Mutational analysis of a minibinder designed against a bleomycin resistance protein

Target, a bleomycin resistance protein from Azospirillaceae: MTLAPDGGPDIGLRSPKFFPLLRYEDTAAAVDWLCAAFGLTRHHVITDERGRVVHAQLKLGDALLMLGPDNPVDRYGMHSPRVLNGLNQGVWVALGGVDAHHARARAAGADILTDPHDTGHGTREYVARDLEGHVWIFGDYWGEP

Starting minibinder: SLDLPEGLTLVGKSNVTMRLTKRTESELIYNVDIDGEKFTLTLVRERPPDDPNDVNIYEATLTSESGEVYVLEIERHGDFYFLRA

This is the structural model for those sequences.
């Protein structure tokens, strides 16, 4: 899908401009787990000759998550929460069917930090940690102006 | 835009899985799946690196199971691969 500078398709199908880039100690496990728990699907998966995933992109609709291995000498200082013993950001994901998504994540072993709840602005959301401690918020607020 | 020629896209719209099967001083060979169709990708490093992950530009050959051959240039920037054909 090409977005023309002079106003390409305006049916809400434009690609997002922000793509989270997360690090994992076990990226192959993270790919499998994120797909099973959060309903992401594989877009790109690149492995080395030993089967280790060195780069992956997972998608949800038109949105992409990028992920790769935690490297002690990462050129940008990005690490898994397991390595940092903490994190400084979360990933907020807009989707419908918040309760069903939560049930899937819980069945897959996600660490549910906040159960599905109504926000007081007419939306619904829940909060979970993934397999390595990255924090995800899933809700039905779409950020519309 | 990272618009690519029709037919083959290594970055962008196609779903791509690549598994490195052979690494030499001058070549990387992958088994590749592009939207369910299988290929062999051979990348020739133009500047052999101290670190294999630092090679930025490759001359590449993508070969289908039926033997069709596509000659490509591929540029790597960190975690991203760009088709330069």

All structures, and all gains, losses and ties in binding, were computed rather than measured.

The first mutant combined M18Q and L20E, and its predicted affinity was lower than that of the starting design. Met18 and Leu20, in the binder's second strand, had paired through their backbones with target Val45 and Thr47, with Met18 resting against target Ile46 and Leu20 against target Asp48 and Glu49. The mutant could not be placed reliably on the target. A polar amide beside isoleucine and a carboxylate beside two acids were both plausible liabilities, but their effects were not separated. The starting design remained the parent.

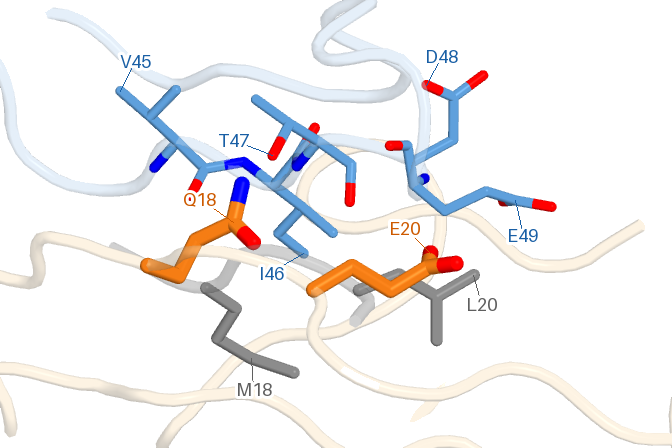
M18Q and L20E overlaid on the parent's pose beside target Val45 to Glu49, with old side chains in gray, new ones in orange and target residues in blue. In every panel, a dashed line is a polar contact in that particular model; the text counts only contacts that most of the models share.

The loop mutations K13R and S14D were together expected to enhance affinity greatly. Binder residue 13 only grazed the target as either lysine or arginine. Ser14 had offered a backbone hydrogen bond to target His43, whereas Asp14 hydrogen-bonded to that histidine, packed against it and formed a salt bridge with target Lys59. The pose shifted: binder Gly12 released target His43, and binder Asn15 exchanged its hydrogen bonds to target His43 and Lys59 for backbone pairing with His43. The new charge pair and longer backbone pairing probably accounted for the gain, although neither mutation was tested alone. This mutant became the parent.

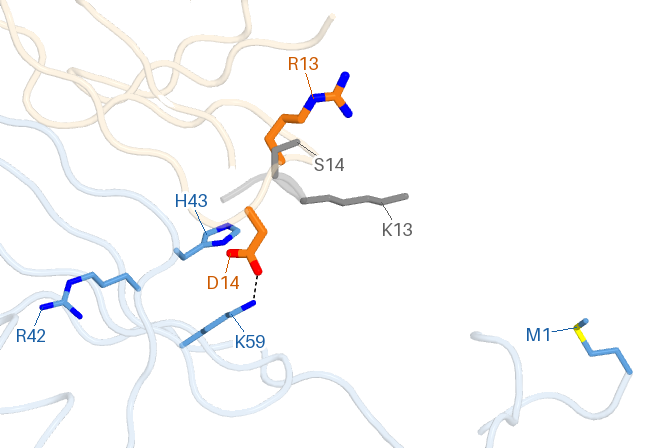
S14D and K13R with target Met1, Arg42, His43 and Lys59.

G7L, in the binder's first strand, was computed to be highly unfavorable. Gly7 had made only glancing contact with target His55, and with leucine no dependable binding mode emerged. There may have been too little room for a side chain, or the binder may have needed a backbone conformation that glycine adopts more easily.

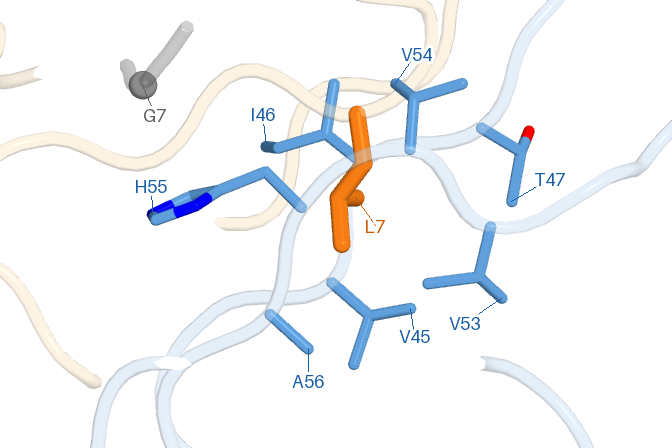
G7L overlaid on the parent's pose, with target Val45 to Thr47 and Val53 to Ala56.

The second-strand mutant L20Y scored below the parent. Like leucine, Tyr20 paired with the backbone of target Thr47 and lay against target Asp48 and Glu49, and it added backbone pairing with Glu49. Binder Leu8, Leu10 and Arg13 also gained contacts, while binder Thr9 and Asp14 lost their packing against target His44 and His43, respectively. These mixed changes did not clearly explain the decline, and Leu20 was kept.

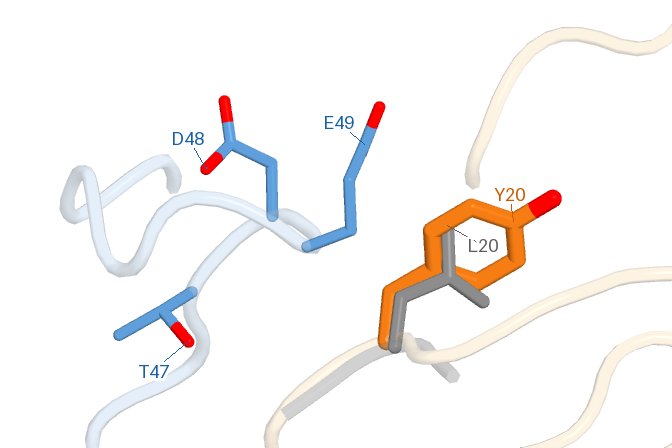
L20Y with target Thr47, Asp48 and Glu49, the parent being superimposed on the mutant's pose.

For V16N with F80L, the predicted effect was strongly negative. In the second strand, Asn16 preserved valine's backbone pairing with target His43 and Val45 and its packing against target His44, and added hydrogen bonds to both histidines. In the eighth strand, Phe80 had leaned on target His55, whereas Leu80 met target Met66. Further contacts appeared elsewhere without rescuing the mutant. The cost of burying an amide, the loss of a strand-favoring valine or the removal of the aromatic ring could each have contributed.

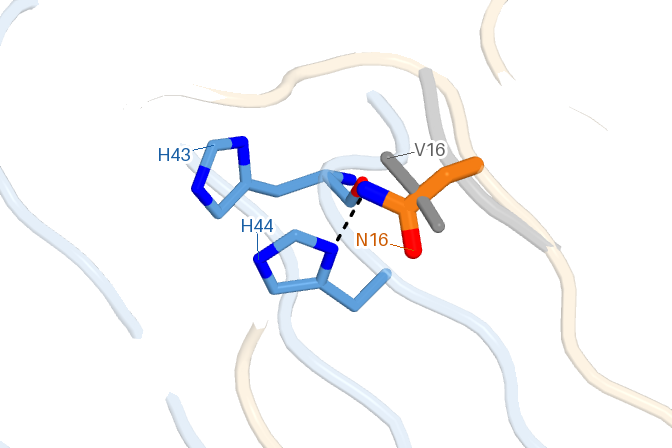
V16N with target His43 and His44.

L8F, in the first strand, left predicted affinity essentially unchanged. Leu8 had lightly brushed target His44, Ile46, His55 and Gln57, and Phe8 settled against Ile46. Binder Arg23 gained a salt bridge to target Glu49, but binder Thr9 no longer packed against target His44. The position appeared to accept a larger hydrophobic residue without net benefit, and the mutation was not carried forward.

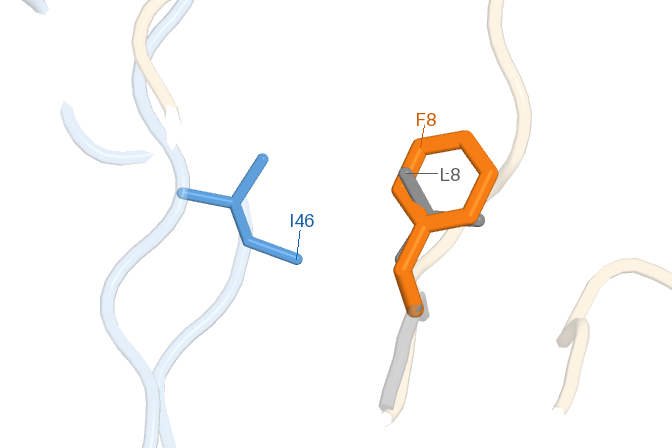
L8F with target Ile46.

With Y58L, in the binder's fifth strand, predicted affinity was higher. Neither tyrosine nor leucine made persistent contact with the target, so the effect was presumably indirect, perhaps through the binder's own packing. The salt bridge between binder Arg23 and target Glu49 appeared here too, but it had accompanied L8F without a gain and was at best a partial explanation. The mutant, carrying K13R, S14D and Y58L, became the parent.

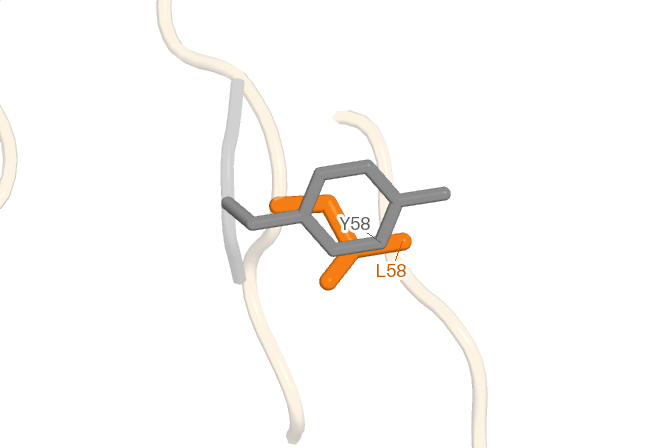
Y58L, with no target residue near enough to be drawn.

The loop mutation D14Y was expected to reduce affinity sharply. It removed the carboxylate that had paired with target Lys59 next to target His43, and the resulting complex could not be modelled with confidence. Because this was a single mutation, it pointed directly to the value of binder Asp14, whose charge and compact shape a neutral aromatic ring apparently could not replace.

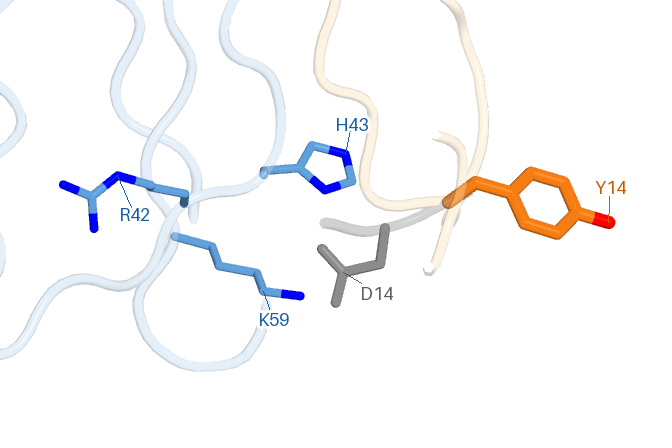
D14Y with target Arg42, His43 and Lys59.

Combining L10I in the first strand with L20Y in the second was computed to be unfavorable. Ile10 retained leucine's backbone hydrogen bond to target His44. Tyr20 again added backbone pairing with target Glu49, while binder Arg23 lost its salt bridge to that residue. The earlier result for L20Y alone made tyrosine the likelier cause and left the effect of L10I unresolved.

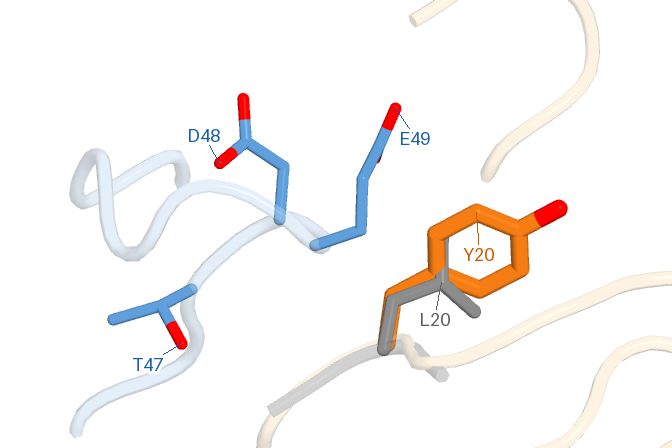
L20Y with target Thr47, Asp48 and Glu49.

The mutant bearing D14T and R19T scored far below the parent. Binder Asp14 had engaged target His43 and Lys59 at one end of the paired strands, and binder Arg19 had hydrogen-bonded to the backbone of target Glu49 at the other. With both replaced, the binder had no well-defined position on the target. Loss of the acid was consistent with the D14Y result, although R19T may have added to the penalty.

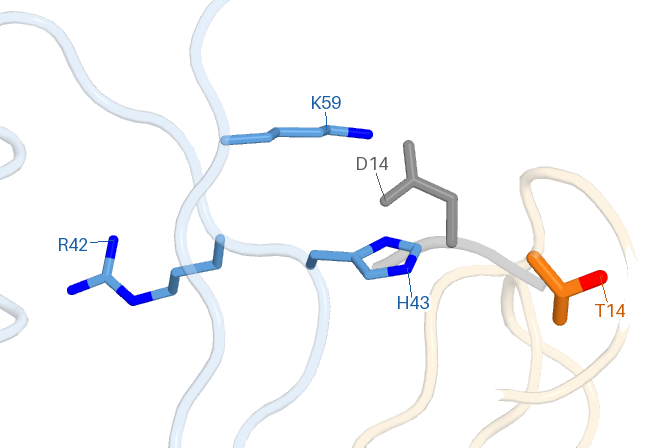
D14T with target Arg42, His43 and Lys59.

T9N together with the reversion D14S gave a much lower predicted affinity. In the first strand, Asn9 kept threonine's hydrogen bond to target Gln57 but not its packing against target His44. Ser14 made only a backbone hydrogen bond to target His43, and binder Asn15 gave up its backbone pairing to resume its original hydrogen bonds with target His43 and Lys59. These contacts reverted even though binder Arg13 was still present, suggesting that Asp14 had been what reorganized the loop.

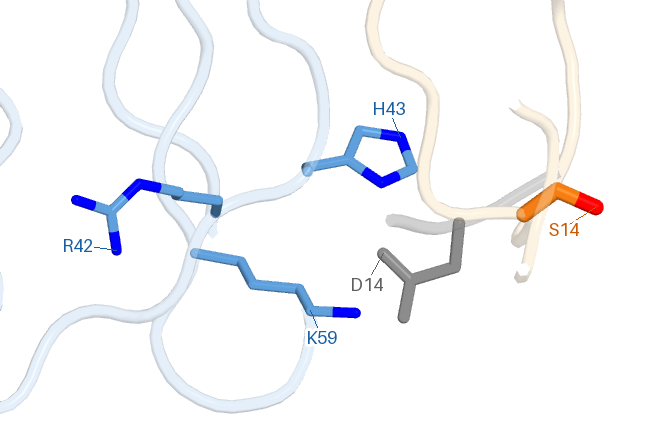
D14S with target Arg42, His43 and Lys59.

The predicted effect of G7H with L20I was strongly negative. In the parent, Gly7 had sat near target His55 and Leu20 against target Asp48 and Glu49, but the mutant's placement was too uncertain for its contacts to be compared. The resemblance to G7L suggested that a bulky residue at binder position 7 was again the difficulty, though a cost from isoleucine could not be excluded.

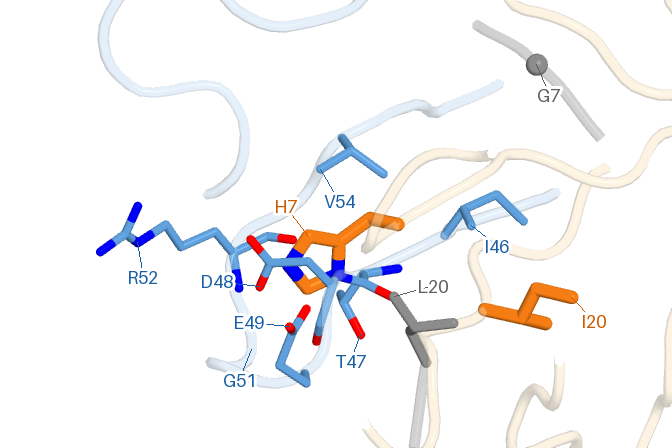
L20I and G7H overlaid on the parent's pose, with target Ile46 to Glu49, Gly51, Arg52 and Val54.

On its own, V16F was computed to be highly unfavorable. Phe16 maintained the backbone pairing with target His43 and Val45 and still lay against target His44, but the binder's first strand was disturbed. Its Thr9 lost contact with target His44 and Gln57, and the backbone hydrogen bond to His44 passed from binder Leu10 to Leu8. The larger ring probably crowded a site where both binder strands approached the same histidine.

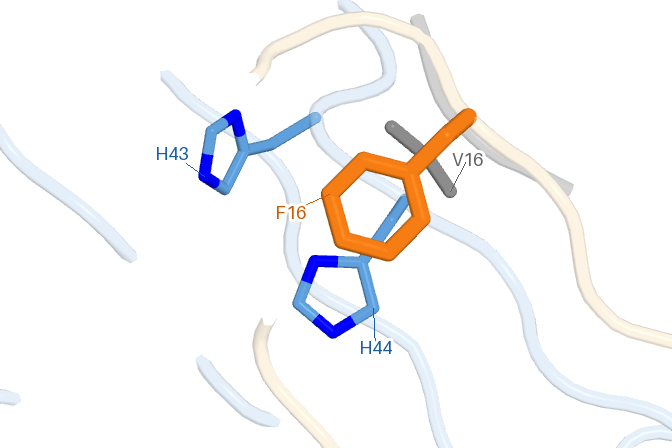
V16F with target His43 and His44.

D14W and L20F were jointly expected to reduce affinity substantially. Trp14 held target His43 by just a backbone hydrogen bond and could not form the salt bridge to target Lys59, and binder Asn15 traded its backbone pairing for a hydrogen bond to that lysine. Phe20 reproduced leucine's contacts, although binder Arg23 parted from target Glu49. The loop changes echoed those seen with Ser14, again implicating the missing acid without clearing L20F.

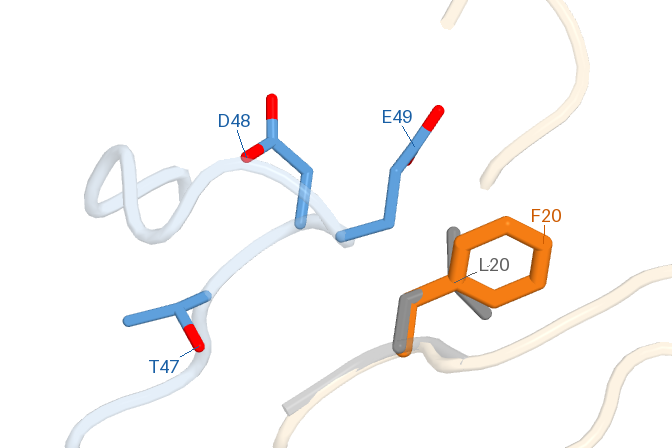
L20F with target Thr47, Asp48 and Glu49.

When T9Y and L10Q were introduced into the first strand, the mutant scored far below the parent. Tyr9 kept threonine's contacts with target His44 and Gln57 and extended its packing and hydrogen bonding to target His55, while Gln10 preserved the backbone hydrogen bond to His44. Binder Met18 lost a backbone hydrogen bond to target Thr47. The contacts did not readily explain so large a decline, which may have reflected crowding by tyrosine or the loss of leucine's packing within the binder.

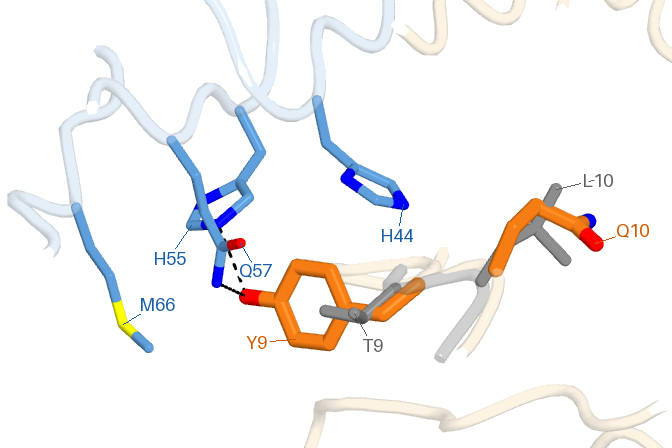
T9Y and L10Q with target His44, His55, Gln57 and Met66.

For T9S with M18F, predicted affinity was lower. Ser9 still hydrogen-bonded to target Gln57 but, lacking threonine's methyl group, no longer packed against target His44. Phe18 retained methionine's backbone bonds and its contact with target Ile46, and also reached His44. That added contact evidently did not offset the cost of one or both mutations, and the parent was retained.

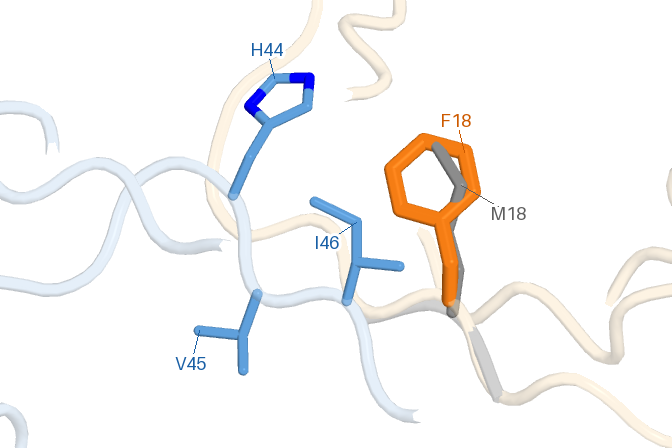
M18F with target His44, Val45 and Ile46.

The best design overall carried K13R, S14D and Y58L, and had a confidently modelled interface and a much higher predicted affinity than the starting design. Its sequence was: SLDLPEGLTLVGRDNVTMRLTKRTESELIYNVDIDGEKFTLTLVRERPPDDPNDVNILEATLTSESGEVYVLEIERHGDFYFLRA

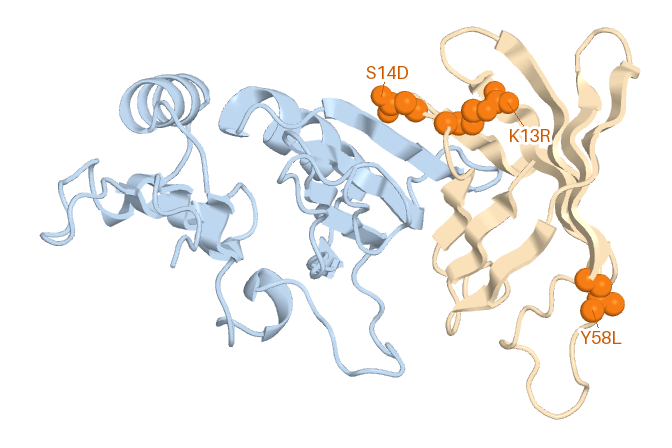
The final complex, with the target in pale blue, the binder in pale orange and the side chains changed by K13R, S14D and Y58L as orange spheres.

Taken together, the predictions favored a binder whose residues 15, 16, 18 and 20 paired backbone to backbone with the target strand from His43 to Thr47. The clearest side-chain preference was for aspartate at binder position 14, facing target His43 and Lys59, as every mutant that replaced it fared far worse. Along the binder strand, the favored residues were a compact valine at 16 against target His44, a flexible methionine at 18 against target Ile46, and leucine at 20 against target Asp48 and Glu49, with binder Arg19 and Arg23 also engaging that glutamate. In the binder's first strand, they were glycine at 7, leucine or phenylalanine at 8, threonine at 9 to span target His44 and Gln57, and leucine at 10. Away from the interface, leucine was preferred to tyrosine at binder position 58.

In the final model, binder Phe80 also rested against target Leu21 and His55, and binder Glu6 and Asp79 formed salt bridges with target Arg23 and Arg75, respectively, although none of these contributions was isolated. The predictions argued against bulk at binder positions 7 and 16, tyrosine at 20 and loss of the acid at 14. On the weaker evidence of double mutants, they also disfavored polar residues at binder positions 10, 16, 18 and 20. Additional hydrogen bonds or packing contacts were not in themselves a reliable sign of higher predicted affinity.